The starting design is a helical minibinder of 80 residues, set against an archaeal molybdopterin synthase sulfur carrier subunit.

Target sequence: MPTIKVPAVLSGGGASSRVEVEGETLREAFDAHAAEHGKSLRDSVIEDGEIKEFINVYVDGDEVSDLEEPVDEGSQIRVIPAASGGSR

Starting binder sequence: MEKKFLKLIDEFHRIGLEFLRAKNDAEKFEEFIYPLYGEFMAEIRKLTKSEAEFYEVSREVNRRIARLLWDFEQEQAAKQ

Predicted structure:
């Protein structure tokens, strides 16, 4: 199962977490996380079917911007929010 | 990116790597590195002239953290 690694700021004020989820794409992994652990992470990362501008997502250490990026059993998905600029 | 920011980011990276190697524990590294990241970016805020510049530094620091963790975990798996 792919693993989503979440920093404390995105986990509702708790400590960082590591969560194993089902899914064959980034989108499916975030959807599975939302179904099992609530919508907070998915809503923080995804807007209008795309990764938000100031959210950095990594699969196995490489930055990814496409939610259809394939993931597999050993994939490590890490989410780190960047300090925001004045975007719209 | 200005060379002064790259030098500061490299120092942050080195400190993180030294901690990670000394503790040999990704969870302890995360407990150390994210507060340090906050302190680091507070200092970067004083030096940057725009939000775009600030974001550029933040994005590179995030990339360094993600890379350090990935490399560490690959090294641990290779020992199995």
């Amino acid at each position: 199962m792919p693993t989503i690694k979440v920093p404390a700021v995105l986990s509702g004020g708790g400590a960082s977490s590591r969560v194993e989820v089902e899914g064959e794409t980034l989108r499916e992994a975030f959807d599975a996380h939302a179904a099992e652990h609530g919508k907070s992470l998915r809503d923080s990362v995804i807007e209008d079917g795309e990764i938000k501008e100031f959210i950095n997502v990594y699969v196995d250490g490489d930055e990814v911007s496409d939610l259809e990026e394939p993931v597999d059993e050993g994939s490590q998905i890490r989410v780190i929010p960047a300090a925001s600029g004045g975007s719209r | 990116m200005e060379k002064k920011f790259l030098k500061l980011i490299d120092e942050f990276h080195r400190i993180g790597l030294e901690f990670l190697r000394a503790k040999n524990d990704a969870e302890k590294f995360e407990e150390f590195i994210y507060p340090l990241y906050g302190e680091f970016m507070a200092e970067i805020r004083k030096l940057t002239k725009s939000e775009a510049e600030f974001y550029e530094v933040s994005r590179e620091v995030n990339r360094r953290i993600a890379r350090l963790l990935w490399d560490f975990e690959q090294e641990q798996a290779a020992k199995q």

The binder's third helix lies across the target's strands and neighbouring loops. Centrally, binder Asn62 hydrogen-bonds to target Asn56 and the backbone of Ile80 and Pro81. Toward one end, binder Tyr55 and Ser58 meet target Phe54, Ala82 and Ala83. Toward the other, binder Trp70 covers target Asp60, Gly61 and Gln76, while binder Glu73 pairs with target Lys5. From the second helix, binder Glu30 reaches target Ser16 and Arg78.

All structures and effects here come from prediction, and real binding may differ. Each variant is compared with the baseline, the best design up to that point.

## Variant 1: E31A

Given E31A, the model expects improved binding. Neither glutamate nor alanine at this second-helix position touches the target steadily, so contacts do not explain the gain. Alanine's preference for helices may contribute. E31A enters the baseline.

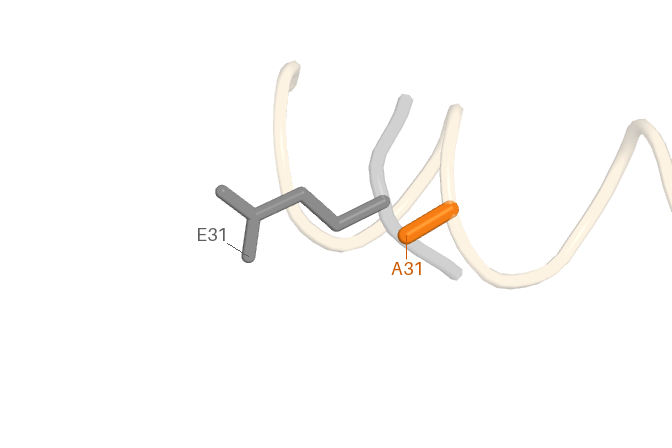
Binder replacement E31A, with the old side chain gray and the new one orange; target residues, blue in close-ups, are too distant to appear. Here and below, any dashes link polar atoms that lie close in one sampled model; the discussion ignores those that don't recur across predictions.

## Variant 2: R59K

Following R59K, the complex is predicted to be less stable. Lysine keeps the salt bridge to target Glu63 and adds a hydrogen bond to target Asn56. However, binder Phe54 and Ser58 lose contacts with target Ala83, and binder Arg67 loses its salt bridge to target Asp62. Preserving charge seems insufficient to preserve the surrounding fit. Arg59 stays.

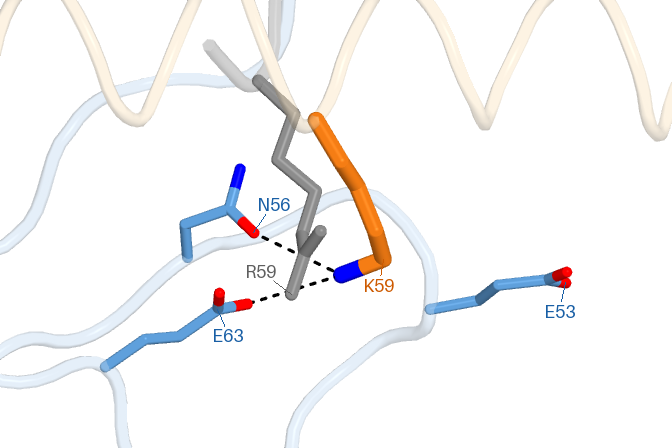
R59K with target Glu53, Asn56 and Glu63.

## Variant 3: Y55I+S58T+L69K

The computed verdict on Y55I+S58T+L69K is strongly detrimental. In the baseline, binder Tyr55 rests on target Phe54, binder Ser58 bonds to target Ala83's backbone, and binder Leu69 lies against target Arg78. The variant has no reliable placement, so its contacts cannot be read or the blame divided. The baseline stands.

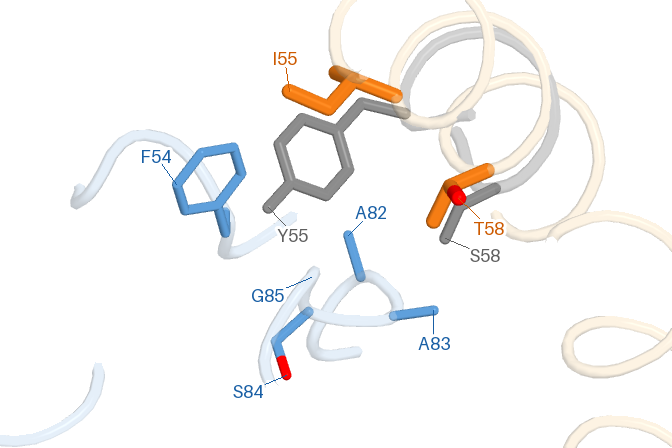
Y55I+S58T overlaid on the baseline pose, with target Phe54, Ala82, Ala83 and Ser84.

## Variant 4: Y34F+R59Q

With Y34F+R59Q, expected binding is diminished. Binder residue 34 shifts its packing from target Pro7 to Ile80 and Pro81, while Gln59 only grazes target Asn56 and Glu63, giving up the salt bridge. As with R59K, binder Phe54 and Ser58 lose contacts with target Ala83. That suggests arginine helps seat this end, although Y34F may also contribute. Neither replacement is kept.

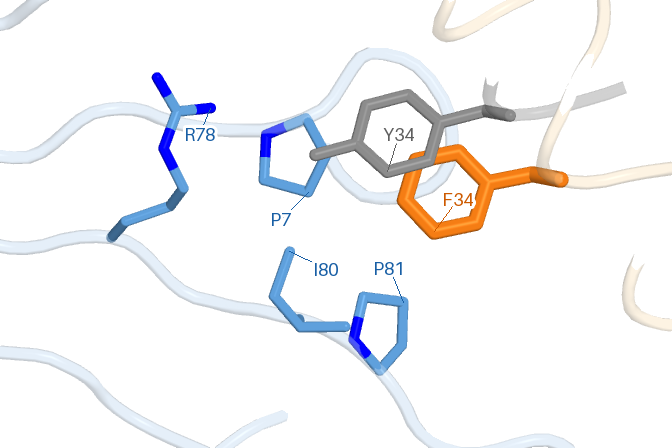
Y34F with target Pro7, Arg78, Ile80 and Pro81.

## Variant 5: N62L+R63I

After N62L+R63I, the modelled complex is far less stable, and the binder finds no convincing position. Leucine cannot supply Asn62's side-chain hydrogen bonds to target Asn56 and the nearby backbone. Isoleucine simultaneously replaces an arginine that lay against target Tyr58, so either could be responsible. Both are dropped.

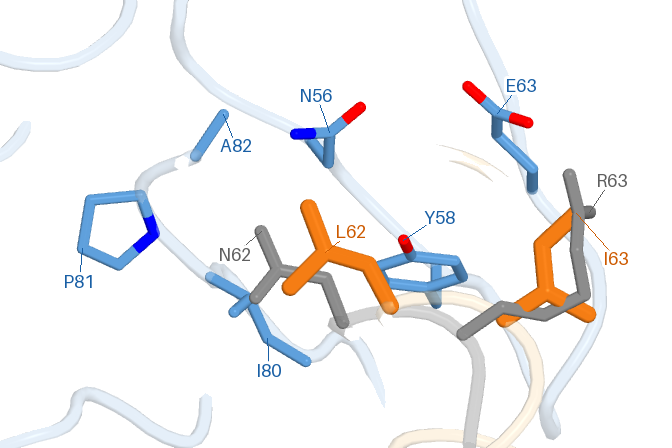
N62L+R63I with target Asn56, Tyr58, Glu63, Ile80 and Pro81.

## Variant 6: N62M

N62M is predicted to be strongly detrimental, again leaving the pose uncertain. This time position 62 changes alone. Methionine is flexible and could plausibly pack against target Ile80, but it lacks asparagine's amide, which both donates and accepts hydrogen bonds. Together with the leucine variant, this suggests that the site needs polar bonding. Asn62 stays.

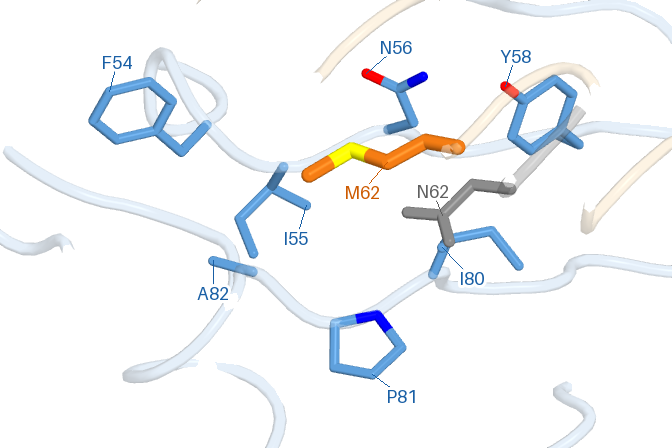
N62M with target Asn56, Tyr58, Ile80 and Pro81.

## Variant 7: R45K+L69R

Given R45K+L69R, the model expects much weaker binding and cannot place the binder with confidence. Binder Arg45 only brushed target Ser84 and Gly85, whereas binder Leu69 packed against target Arg78. As with L69K, a positive charge beside that arginine may be repelled, though neither replacement is tested alone. The baseline is unchanged.

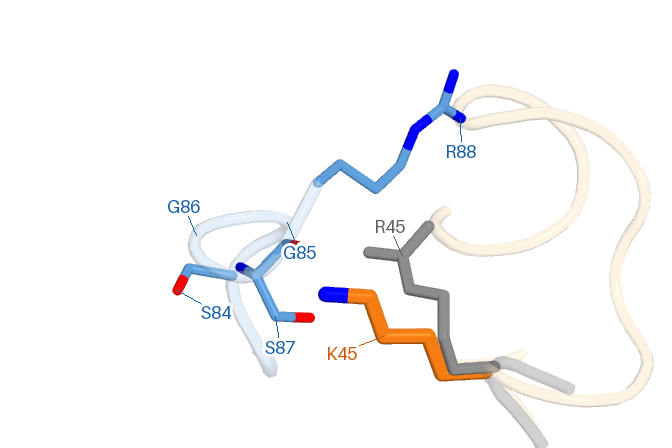
R45K overlaid on the baseline pose, with target Ser84 through Arg88.

## Variant 8: E2K+R63T

Following E2K+R63T, the predicted complex is more stable. Binder residue 2, in a loop, has no lasting target contact either way. Thr63 retains arginine's packing and backbone hydrogen bond with target Tyr58 and adds another hydrogen bond to it. Binder Phe54 also gains packing on target Ser84. Threonine's hydroxyl and methyl plausibly suit the tyrosine, but a contribution from E2K cannot be excluded. Both join the baseline.

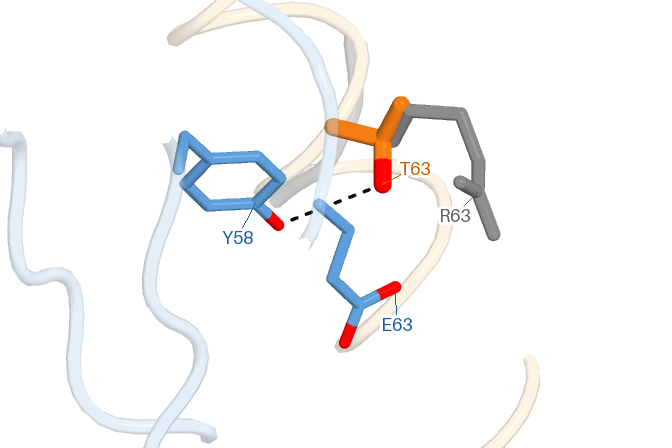
R63T with target Tyr58 and Glu63.

## Variant 9: E73R

The prediction for E73R is a large setback. Binder Glu73 formed salt bridges with target Lys5 and Arg78, whereas arginine merely leans on target Gln76. Reversing the charge probably turns attraction into repulsion at this basic patch. Glu73 stays.

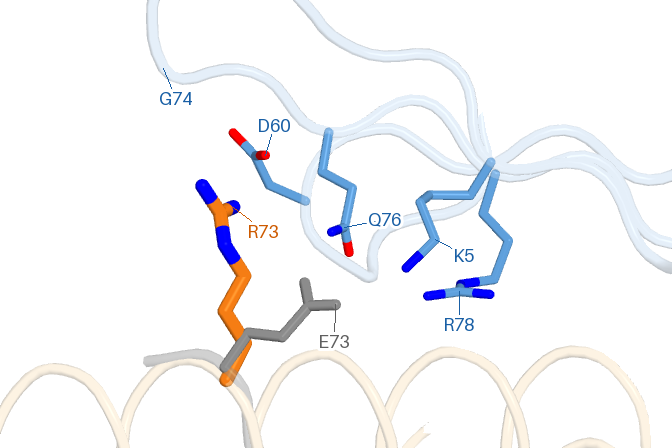
E73R with target Lys5, Gln76 and Arg78.

## Variant 10: T63S+I65S+E73K

With T63S+I65S+E73K, expected binding falls sharply, and no dependable pose emerges. The serines remove hydrocarbon from side chains that packed against target Tyr58 and Ile80, while lysine repeats the charge reversal beside target Lys5 and Arg78. That reversal might suffice, so little can be concluded about either serine. None is retained.

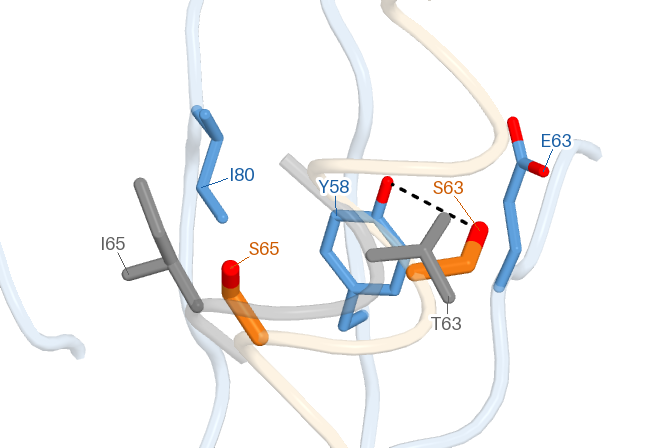
T63S+I65S with target Tyr58, Glu63 and Ile80.

## Variant 11: H13E+K28E+Y37I

After H13E+K28E+Y37I, the modelled complex gains stability. None of the new side chains touches the target steadily, and binder Tyr37's hydrogen bond to target Ala83's backbone disappears. Binder Glu73 gains a salt bridge to target Arg18, while binder Ile65's packing and Asn62's hydrogen bond with target Ile80 are lost. These contacts do not clearly explain the gain, though a more negative binder may suit the target's basic patch. All three are carried forward.

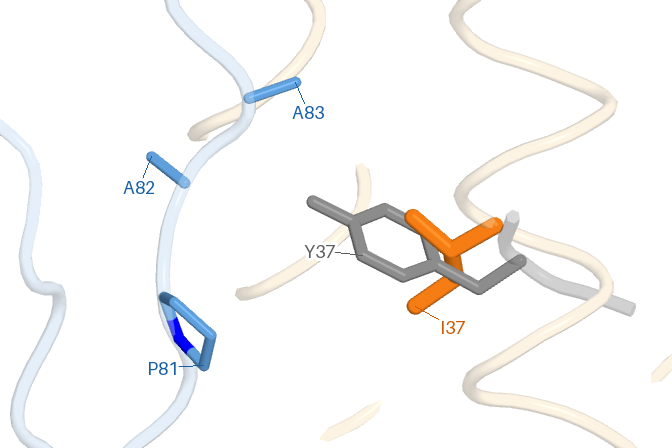
Y37I with target Pro81, Ala82 and Ala83.

## Variant 12: A66Q

The computed effect of A66Q is severely detrimental. Alanine sat against target Tyr58, and glutamine reaches target Ile80 as well. Yet binder Glu27 and Glu30 lose their salt bridges to target Arg18, and Glu30 its hydrogen bond to target Ser16. The longer side chain may wedge the surfaces apart, making a local contact at the expense of distant ones. Ala66 stays.

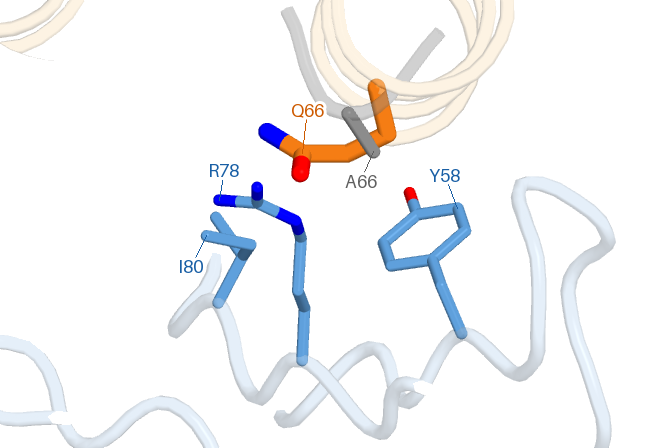
A66Q with target Tyr58, Arg78 and Ile80.

## Variant 13: E27D+L69W+W70R

Given E27D+L69W+W70R, the model expects greatly diminished binding. The shorter Asp27 loses the salt bridge to target Arg18. Trp69 packs on target Arg78 and Ile80, while Arg70 gives up tryptophan's packing on target Gln76 and pairs with target Asp62. Binder Arg67 loses that same partner, and binder Glu30 loses its bridges to target Arg18 and Arg78. The new contacts apparently fail to compensate, and the baseline holds.

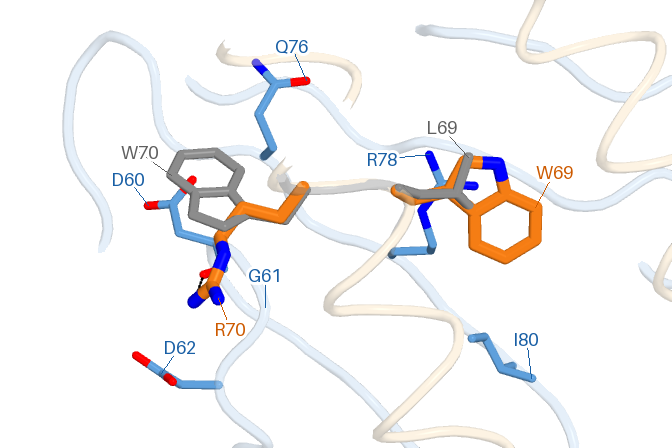
L69W+W70R with target Asp60, Gly61, Asp62, Gln76, Arg78 and Ile80.

## Variant 14: A26W+E27W+S58Y

Following A26W+E27W+S58Y, the predicted complex is much less stable. Trp26 packs on target Arg18, which alanine hardly reached, and Trp27 trades a salt bridge with that arginine for packing on target Ser16. Tyr58 of the binder still bonds to target Ala83's backbone, but the pose shifts, and binder Met41 and Phe54 leave Ala83. The combined bulk probably displaces the binder. All three are discarded.

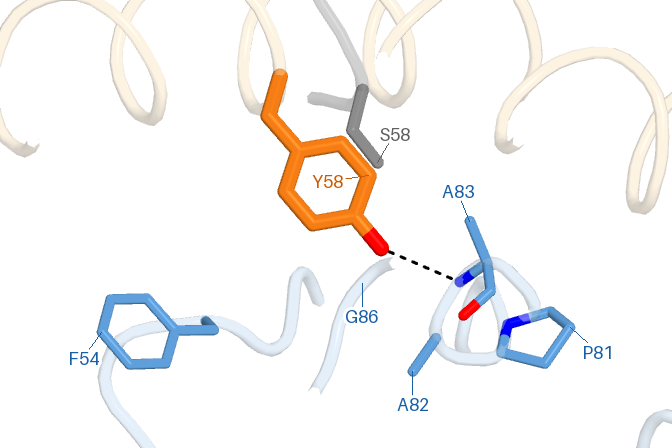
S58Y with target Phe54, Pro81, Ala82 and Ala83.

## Variant 15: E30I+M41Y+W70S

E30I+M41Y+W70S is predicted to be very harmful. Ile30 forfeits glutamate's bonds to target Ser16, Arg18 and Arg78, and Ser70 scarcely reaches the loop that tryptophan covered. Tyr41 keeps methionine's packing on target Ala83 and adds contacts with Pro81 and Ala82, but binder Ser58 loses its hydrogen bond to Ala83. The losses seem to dominate, though their shares are unknown. The baseline remains.

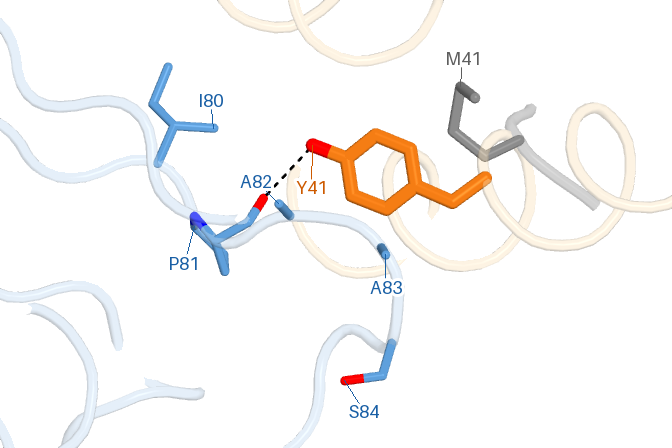
M41Y with target Ile80 through Ser84.

## Variant 16: R45Q+Y55M+R67N

With R45Q+Y55M+R67N, expected binding is far weaker. Binder residue 45 had little contact to lose. Met55 still packs on target Phe54 and reaches Glu53, but loses tyrosine's contact with Ala82 and hydrogen bond to Asn56. Asn67 loses arginine's bonds to target Gly61 and Asp62. Binder Glu27 and Glu30 also let go of target Arg18, suggesting a wider loosening. None is kept.

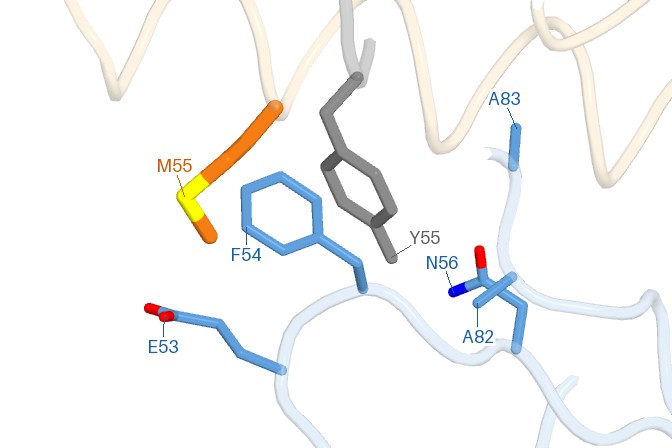
Y55M with target Glu53, Phe54, Asn56, Ala82 and Ala83.

## Variant 17: S58T

After S58T, the modelled complex is far less stable. Serine packed on target Ala83 and bonded to its backbone, whereas threonine hardly touches it. Binder Phe54 also leaves Ala83, and binder Asn62 loses its packing on target Tyr58. Threonine retains a hydroxyl, but its added methyl probably spoils a close fit, consistent with the earlier variants that enlarged this position. Ser58 stays.

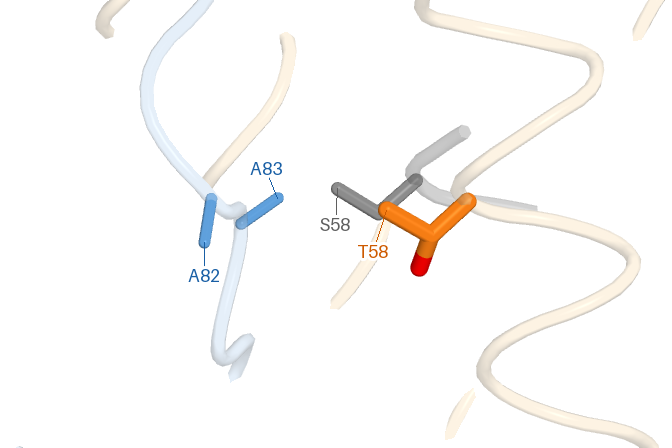
S58T with target Ala82 and Ala83.

## What the target wants

The best design is variant 11, carrying E2K+H13E+K28E+E31A+Y37I+R63T. It is predicted to bind far better than the start, with a confidently modelled interface.

Final binder sequence: MKKKFLKLIDEFERIGLEFLRAKNDAEEFEAFIYPLIGEFMAEIRKLTKSEAEFYEVSREVNTRIARLLWDFEQEQAAKQ

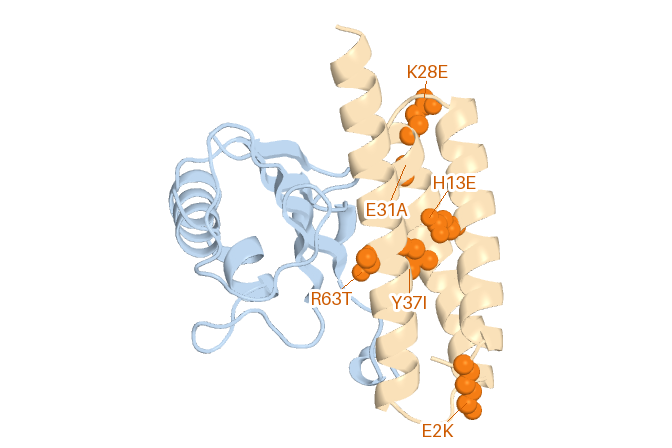
The final complex, with the target pale blue, the binder pale orange and side chains that differ from the start as orange spheres.

The predictions favor a close-fitting third helix. Single replacements support binder Asn62 for hydrogen bonding around target Asn56 and Pro81, small Ser58 against target Ala83, and small Ala66 against target Tyr58. Binder Thr63 also appears to suit that tyrosine, although it arrived with another replacement.

They also favor complementary charges. Binder Glu27, Glu30 and Glu73 engage the patch formed by target Lys5, Arg18 and Arg78, while binder Arg59 and Arg67 pair with target Glu63 and Asp62, respectively. Binder Tyr55, Leu69 and Trp70 supply packing on target Phe54, Arg78 and the Asp60 loop, though evidence for these comes from combined replacements.

The predictions argue against a hydrophobic residue at binder position 62, added bulk at 58 or 66, and positive charge at 73 and probably 69. Even conservative replacements can disturb distant contacts, so a new interaction should be weighed against what the rest of the interface loses.